Recognition of ribosomal protein uL23 by a helical minibinder

A site that mixes greasy side chains with charges and exposed backbone poses a double problem: a binder must cover the nonpolar surface while giving the polar groups partners in place of water. The target here, large ribosomal subunit protein uL23 from Roseiflexus castenholzii, presents such a site to a 94-residue minibinder. All structures and binding outcomes below are computed predictions, not measurements.

Target sequence: MNAHQIIIRPLITEKNTNLMRFNKYSFEVDRNATKQQIKRAIEEIFSVRVTAVHTMNVRGKLRRRGRQYGYTPDWKKAIVTLAEGDRIDLFEGA

Starting binder sequence: DDDDLDEEIEREFRKFLRELEEELKNKDKNIVKDLKKLIKDFAKKFKKNPSPLLASLLFHLVVARKALSKKNPDPEKIVSYFKSRAEDSMEYYQ

Predicted complex (target, then binder):
């Protein structure tokens, strides 16, 4: 499974942006991804060292789509902690 | 307001996707160069106005650039996957 199949998108919210101060970065990841797969994927994509990975399941939301409602799928969130001195500069401004 | 910025970014990104598809059909060697240019432009916009959509598109641009820079890339597969992920991001932040 390739790195871009494992890491789906970065999560930029006020809470997740505050975590960047502590060198923690949040991503949506493949539901079947293991912590080790997530670690390797982030290290490959951003050329950084990952010291910790925390994952959690997030329940889908009820969503309006035109005149109908449906639930978005449940998804997996990962919070990765980078080694001291490593940063993901791409999101520096948030 | 932020919704207006995201609409502008989405229009610019969709134009880029169309140009990228043409470059792929013509087997143009400028794909990586064009990705680098858009990454630079979007990173600049992100510093001024941190948008979750912009962060997600930047992420996928970086992933695509890195995949195309490896030995023996499959450009059609990489661009197809990149487009799919970018479209998901634009839908997600609507």
């Amino acid at each position: 499974m390739n790195a871009h199949q494992i890491i789906i998108r970065p999560l930029i919210t006020e809470k997740n942006t505050n975590l960047m101060r502590f060198n923690k970065y949040s991503f949506e990841v493949d539901r079947n991804a293991t912590k080790q797969q997530i670690k390797r994927a982030i290290e490959e994509i951003f050329s950084v060292r990952v010291t910790a990975v925390h994952t959690m399941n997030v329940r889908g939301k009820l969503r309006r789509r035109g005149r109908q409602y449906g639930y978005t799928p449940d998804w997996k969130k990962a919070i990765v902690t980078l080694a001291e001195g490593d940063r993901i500069d791409l999101f520096e401004g948030a | 307001d932020d919704d207006d910025l995201d609409e502008e970014i989405e229009r610019e990104f969709r134009k880029f996707l169309r140009e990228l598809e043409e470059e792929l059909k013509n087997k143009d060697k400028n794909i990586v160069k064009d990705l680098k240019k858009l990454i630079k432009d979007f990173a600049k916009k992100f510093k001024k106005n941190p948008s979750p959509l912009l962060a997600s598109l930047l992420f996928h641009l970086v992933v695509a650039r890195k995949a195309l820079s490896k030995k023996n890339p499959d450009p059609e597969k990489i661009v197809s996957y990149f487009k799919s992920r970018a479209e998901d991001s634009m839908e997600y932040y609507q």

At the start, binder helix 3 lays Ala55, Leu58, Phe59, Val62 and Val63 against a largely hydrophobic stretch of the target. The binder's Phe46 and Pro50 meet the target's C-terminal tail, while Tyr81 and Tyr92 of binder helix 4 reach polar residues near the target's N-terminus. Each candidate is made from the best design so far and compared with it.

1. Leucine 58 to phenylalanine, in binder helix 3, makes predicted binding weaker. Leucine rests against target Leu90, and the ring reaches Phe91 as well. However, binder Phe46, Pro50 and Phe59 lose touch with target Gly93, Ala94 and Ile45, respectively. The added bulk seems to disturb its neighbours, and leucine stays.

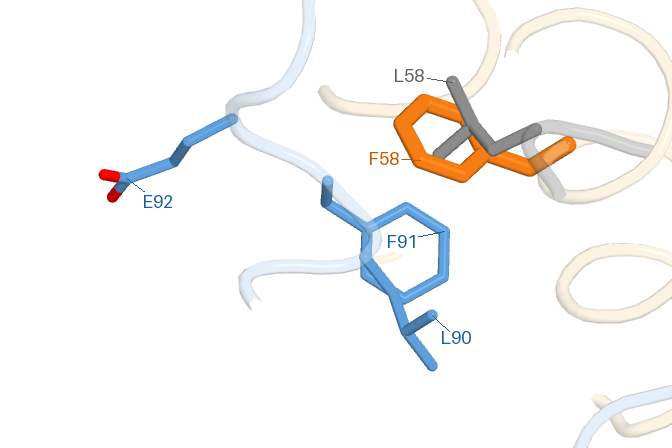
Leucine 58 to phenylalanine, with the old side chain gray, the new one orange, and target Leu90, Phe91 and Glu92 blue. Here and below, any dashes link polar atoms that lie close in one sampled model; only those that persist from model to model count as bonds in the text.

2. With lysine 47 to aspartate, in helix 2, predicted binding is much weaker. The lysine has no stable target contact, yet the candidate cannot be placed reliably on the target. Contacts do not explain this, though the new negative charge may repel nearby target Glu92.

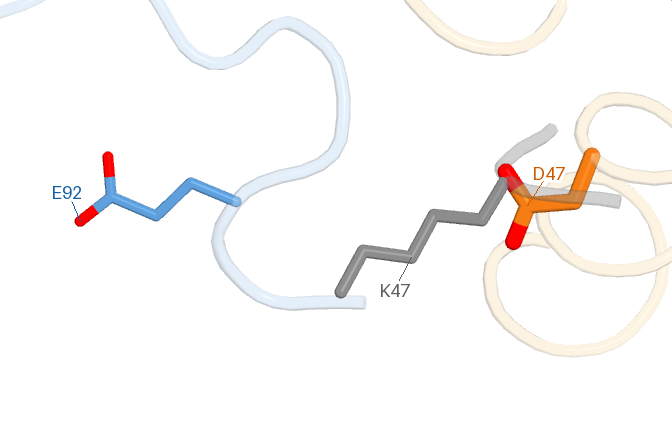
Lysine 47 to aspartate, shown with target Glu92.

3. Serine 51 to threonine, in the loop before helix 3, leaves predicted binding about the same. Neither residue keeps a hold on the target, so the extra methyl group presumably has little to act on. The mutation is not adopted at this step.

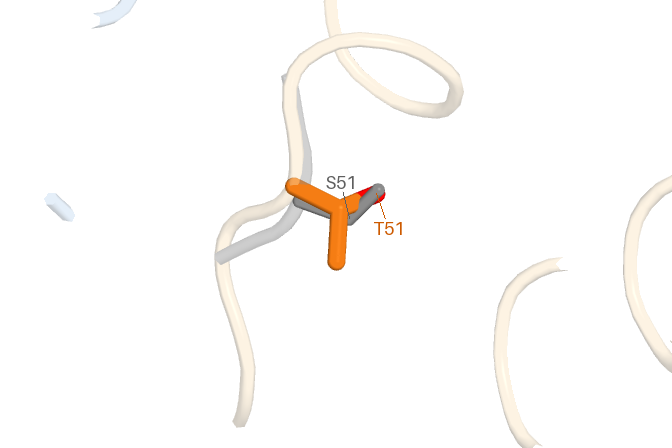
Serine 51 to threonine, with no target residue close enough to draw.

4. This candidate combines phenylalanine 46 to glutamate in helix 2 with glutamate 91 to leucine in helix 4, and its predicted binding is far weaker. Binder Phe46 ordinarily covers target Phe91, Gly93 and Ala94, whereas binder Glu91 has no regular partner. No dependable binding arrangement remains. A carboxylate facing the nonpolar tail is the likelier cause, but neither mutation is tested alone.

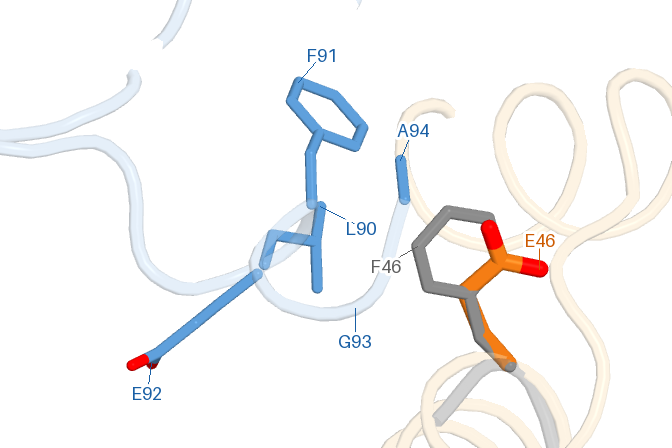
Phenylalanine 46 to glutamate, laid onto the earlier design's pose beside target Leu90 through Ala94.

5. Alanine 55 to methionine and phenylalanine 59 to tyrosine, both in helix 3, together weaken predicted binding greatly. Beforehand, Ala55 fits against target Ile12 and Phe91, and Phe59 sits among Ile7, Arg9, Pro10, Ile45 and Phe46 of the target. Afterwards the binder's position is uncertain. Methionine may be too long, the tyrosine hydroxyl may be costly to bury, or both.

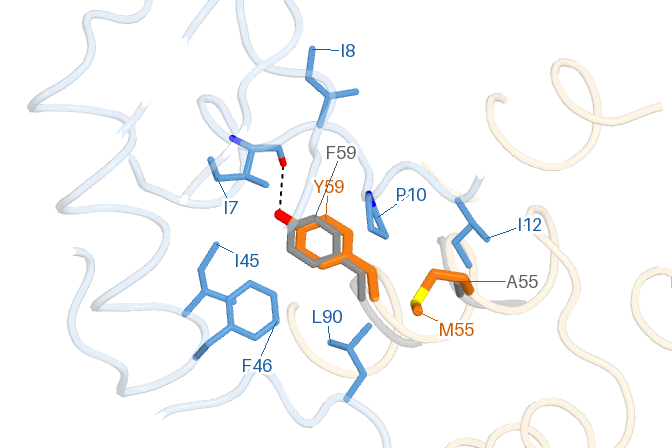
Phenylalanine 59 to tyrosine and alanine 55 to methionine, among target residues including Ile7, Pro10, Ile12, Ile45 and Phe46.

6. Serine 51 to threonine returns, paired with alanine 86 to serine in helix 4, and predicted binding is stronger. Neither position engages the target steadily before or after, and binder His60 loses its hydrogen bond to the backbone of target Ile8, so contacts leave the gain unexplained. Since Thr51 alone makes little difference, Ser86 or the pairing may be responsible. Both mutations are carried forward.

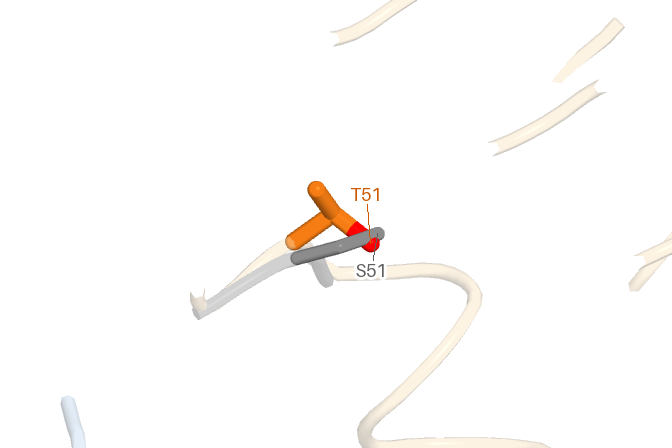
Serine 51 to threonine, with no target residue within drawing distance.

7. When leucine 58 to phenylalanine is repeated on this new background, predicted binding is much weaker. The ring extends beyond target Leu90 to Phe91 and Ala94, and binder Lys47, Pro50 and Leu54 also gather on Phe91. Meanwhile binder Phe46 loses its whole hold on the tail. The new contacts are apparently a poor exchange for the original packing.

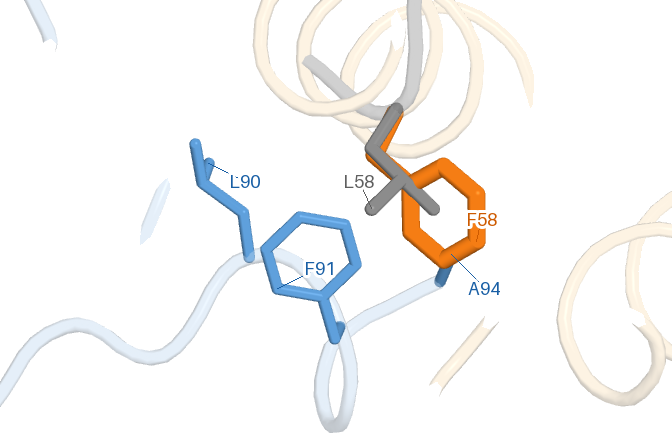
Leucine 58 to phenylalanine, beside target Leu90, Phe91 and Ala94.

8. Tyrosine 81 to methionine, in helix 4, gives stronger predicted binding. Methionine still lies against target His4 and Gln5 but gives up tyrosine's hydrogen bond to the His4 backbone. Binder His60 now touches and hydrogen-bonds to His4, and binder Phe59 reaches target Phe27, although binder Lys66 loses its bond to the backbone of target Glu44. A slimmer, flexible side chain may let its neighbours settle better. Met81 joins the best design so far.

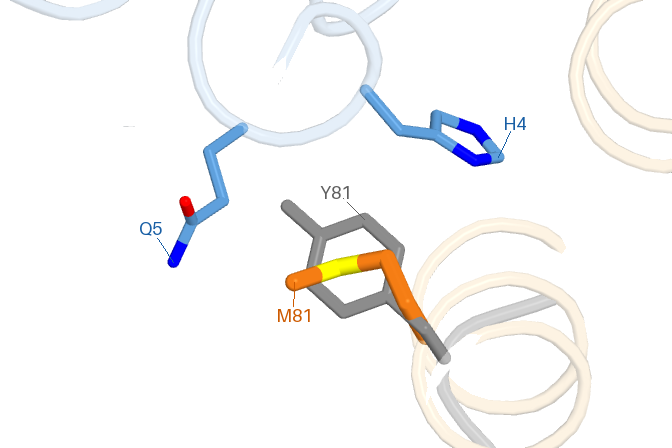
Tyrosine 81 to methionine, next to target His4 and Gln5.

9. After alanine 55 to asparagine, predicted binding is far weaker. A methyl group nestled against target Ile12 and Phe91 becomes a larger, polar amide, and no convincing complex forms in the prediction. Together with candidate 5, this suggests that the spot has little spare room, and burying an amide may add to the cost.

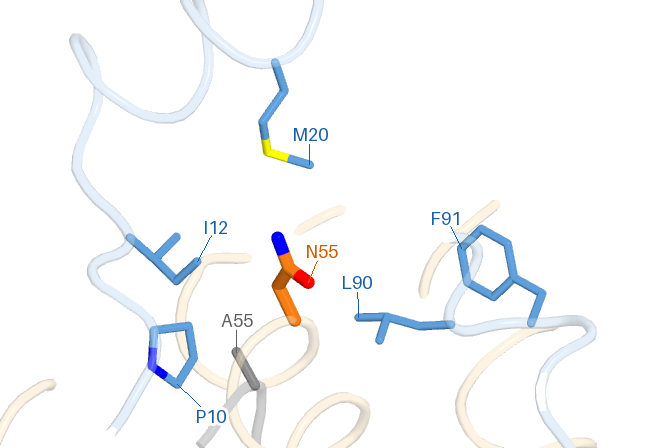
Alanine 55 to asparagine, with target Pro10, Ile12, Met20, Leu90 and Phe91.

10. Arginine 85 to asparagine, in helix 4, sharply weakens predicted binding. In the best design so far, the arginine hydrogen-bonds to the backbone of target His4 and Gln5 and leans on His4 and Ile8. Asparagine only grazes His4, probably for lack of reach. Binder Pro50 and Phe59 also part from target Gly93 and Phe27, and binder His60 loses its hydrogen bond to His4.

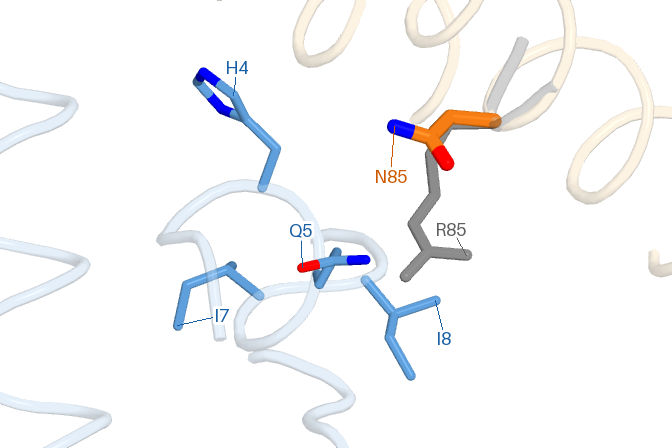
Arginine 85 to asparagine, near target His4, Gln5, Ile7 and Ile8.

11. With arginine 85 to lysine, predicted binding is again much weaker. Lysine keeps the charge and still meets target His4, but the backbone hydrogen bonds and the Ile8 contact disappear, and binder Phe46 and Pro50 lose some of their contact with the tail. Charge alone seems insufficient: arginine's flat guanidinium can donate hydrogen bonds across a span that a single amino group cannot.

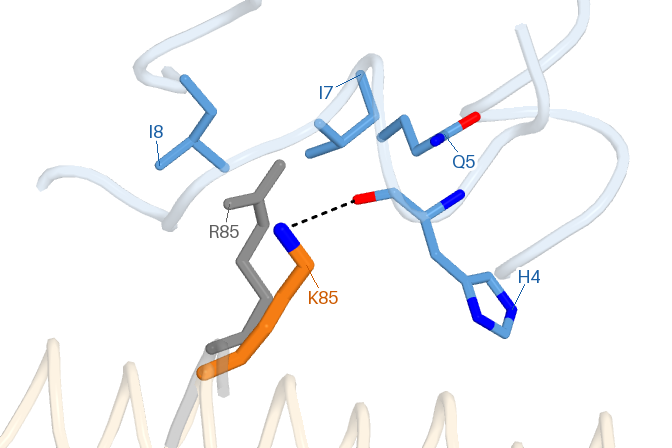
Arginine 85 to lysine, with target His4, Gln5, Ile7 and Ile8.

12. Valine 63 to leucine, in helix 3, yields far weaker predicted binding. Valine sits against target His4 and Ile45, while the leucine candidate has no trustworthy placement. One more carbon and a shifted branch point may be more than this space accepts.

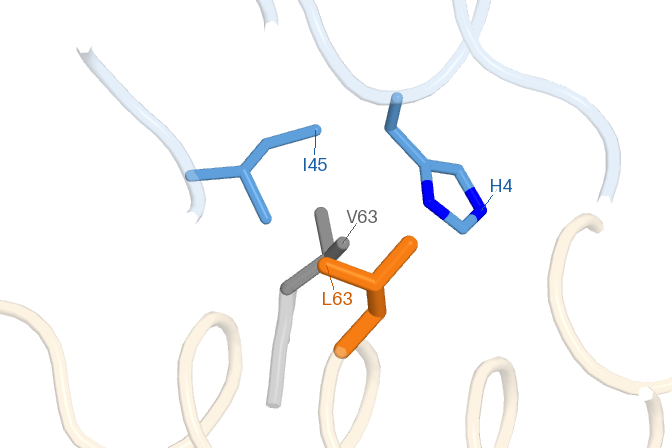
Valine 63 to leucine, alongside target His4 and Ile45.

13. Lysine 66 to threonine, further along helix 3, leaves predicted binding essentially unchanged. The lysine's hydrogen bond to target Ser47 gives way to glancing contact with Glu44 and Ile45. That bond probably contributes little, as is common where water can substitute. Lysine is retained.

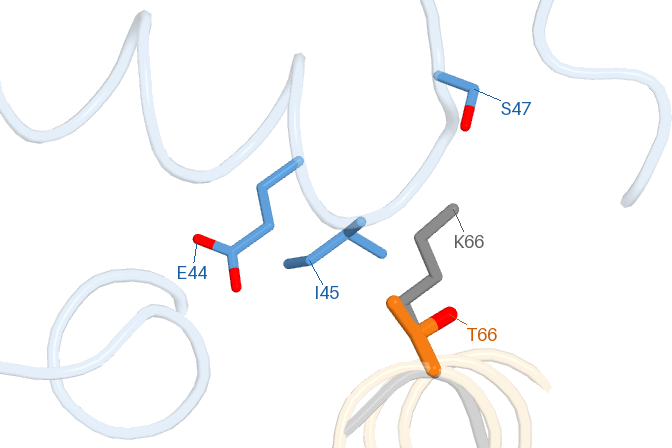
Lysine 66 to threonine, near target Glu44, Ile45 and Ser47.

14. Lysine 77 to glutamine and serine 89 to glycine, both in helix 4, make predicted binding much weaker. The original residues merely brush target Asn2 and Arg9, respectively, so their contacts hardly explain why the complex becomes poorly defined. Glycine may loosen the helix, but its effect cannot be separated from that of the lost charge.

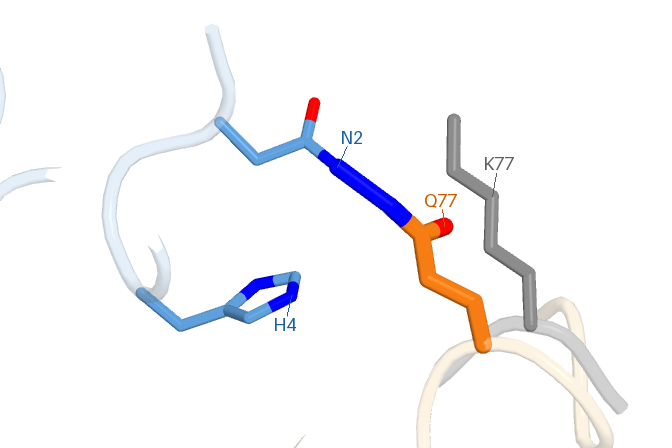
Lysine 77 to glutamine, beside target Asn2 and His4.

15. For phenylalanine 59 to tryptophan with arginine 85 to histidine, predicted binding is far weaker. The pair replaces both the ring seated in the target's hydrophobic cluster and the donor to the backbone of target His4 and Gln5, and the binder finds no clear seat. Tryptophan could be too large and histidine too short, though the cause cannot be assigned to either.

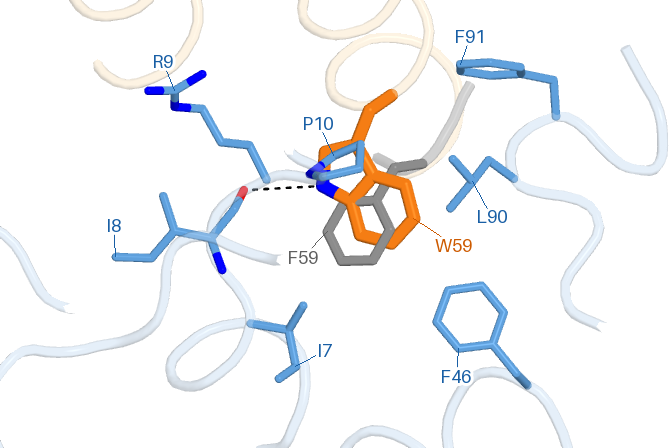
Phenylalanine 59 to tryptophan, among target residues including Ile7, Arg9, Pro10 and Phe46.

16. Combining leucine 58 to methionine with arginine 85 to methionine greatly weakens predicted binding. Leu58 normally meets target Leu90 and Arg85 holds the backbone at target His4 and Gln5, but this candidate's pose is too uncertain to read. A methionine side chain cannot donate arginine's hydrogen bonds, which fits the other results at position 85; the change at 58 may also contribute.

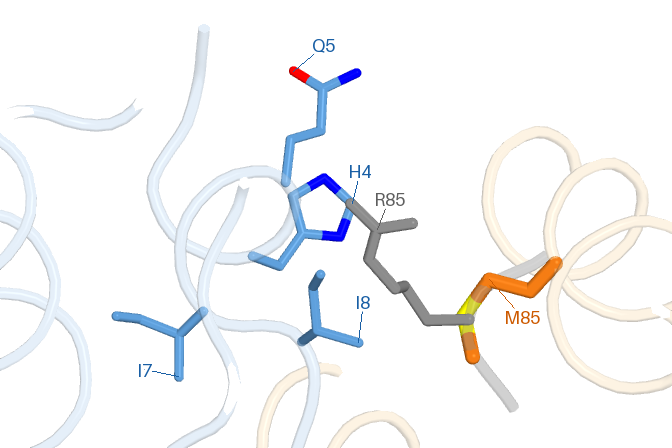
Arginine 85 to methionine, shown with target His4, Gln5, Ile7 and Ile8.

17. With tyrosine 92 to histidine, near the end of helix 4, predicted binding is stronger. Both rings lie against target Arg9, so the contacts offer no explanation. The smaller imidazole may simply fit better beside the arginine. His92 is carried forward.

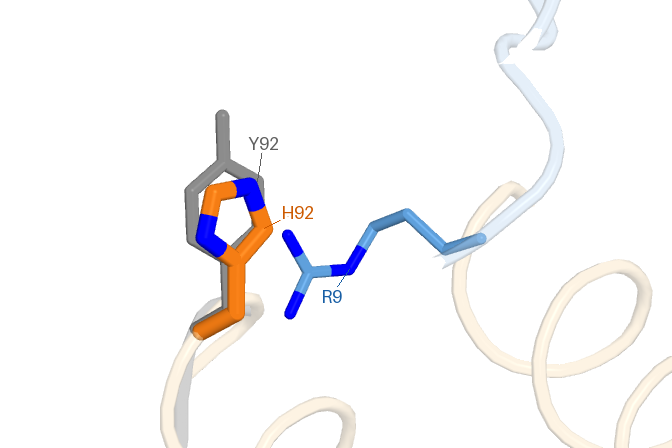
Tyrosine 92 to histidine, next to target Arg9.

18. Arginine 85 to tyrosine and aspartate 88 to glutamate, both in helix 4, leave predicted binding much weaker. Tyrosine meets target His4 without the backbone hydrogen bonds, and glutamate only skims target Arg9, where aspartate forms a salt bridge. Binder Phe46 and Pro50 also lose contacts with the tail. Either loss of polar pairing could account for the result.

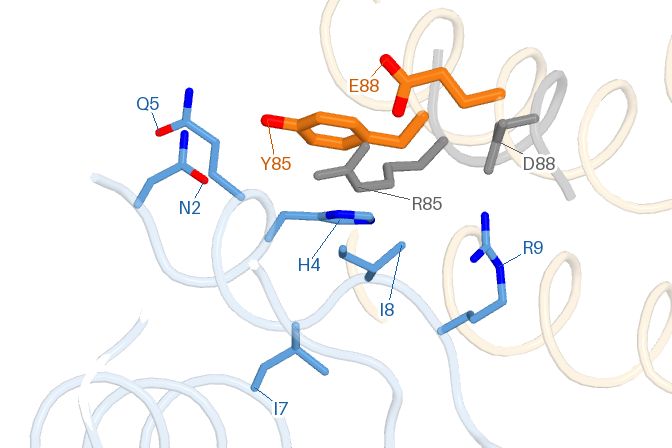
Arginine 85 to tyrosine and aspartate 88 to glutamate, with target Asn2, His4, Gln5, Ile7, Ile8 and Arg9.

The best design overall is candidate 17, whose predicted binding is far stronger than that of the starting binder and whose interface is modelled with confidence. It carries serine 51 to threonine, tyrosine 81 to methionine, alanine 86 to serine and tyrosine 92 to histidine.

Final binder sequence: DDDDLDEEIEREFRKFLRELEEELKNKDKNIVKDLKKLIKDFAKKFKKNPTPLLASLLFHLVVARKALSKKNPDPEKIVSMFKSRSEDSMEHYQ

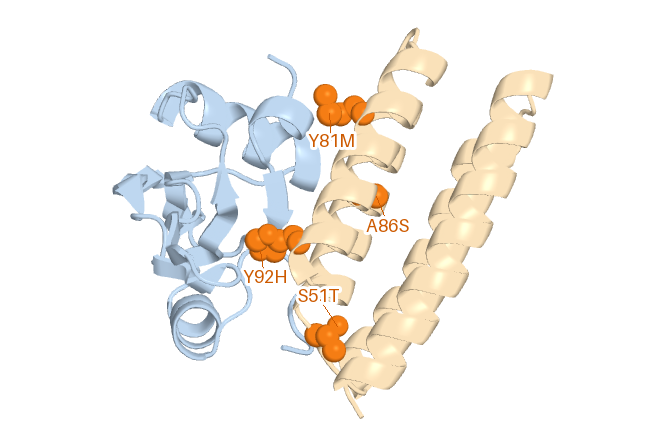
The whole final complex, with the target pale blue, the binder pale orange, and side chains that differ from the start as orange spheres.

Against this target, the predictions favor a closely fitted nonpolar face on binder helix 3. That means a small Ala55 against target Ile12 and Phe91, aliphatic Leu58 and Val62 against target Leu90, and a compact Val63 against target His4 and Ile45. The plain aromatic ring of binder Phe59 sits among target Ile7, Arg9, Pro10, Phe27, Ile45 and Phe46. Alongside, binder Phe46 and Pro50 cover the target's tail.

On the polar side, the predictions favor arginine at binder position 85, bonded to the backbone of target His4 and Gln5, with flexible Met81 and hydrogen-bonding His60 also meeting His4. Target Arg9 receives a salt bridge from binder Asp88 and the rings of His92 and Tyr93, and target Glu44 pairs with binder Lys70. Binder positions 51 and 66 tolerate threonine.

The predictions disfavor added bulk at binder positions 55, 58 and 63, the tested replacements of Arg85, even lysine, and aspartate at 47. Mutations at 46, 59, 77, 88, 89 and 91 also warrant caution, although they are tested only in pairs. All the predicted gains come from mutations outside the hydrophobic centre, with its side chains left as they are.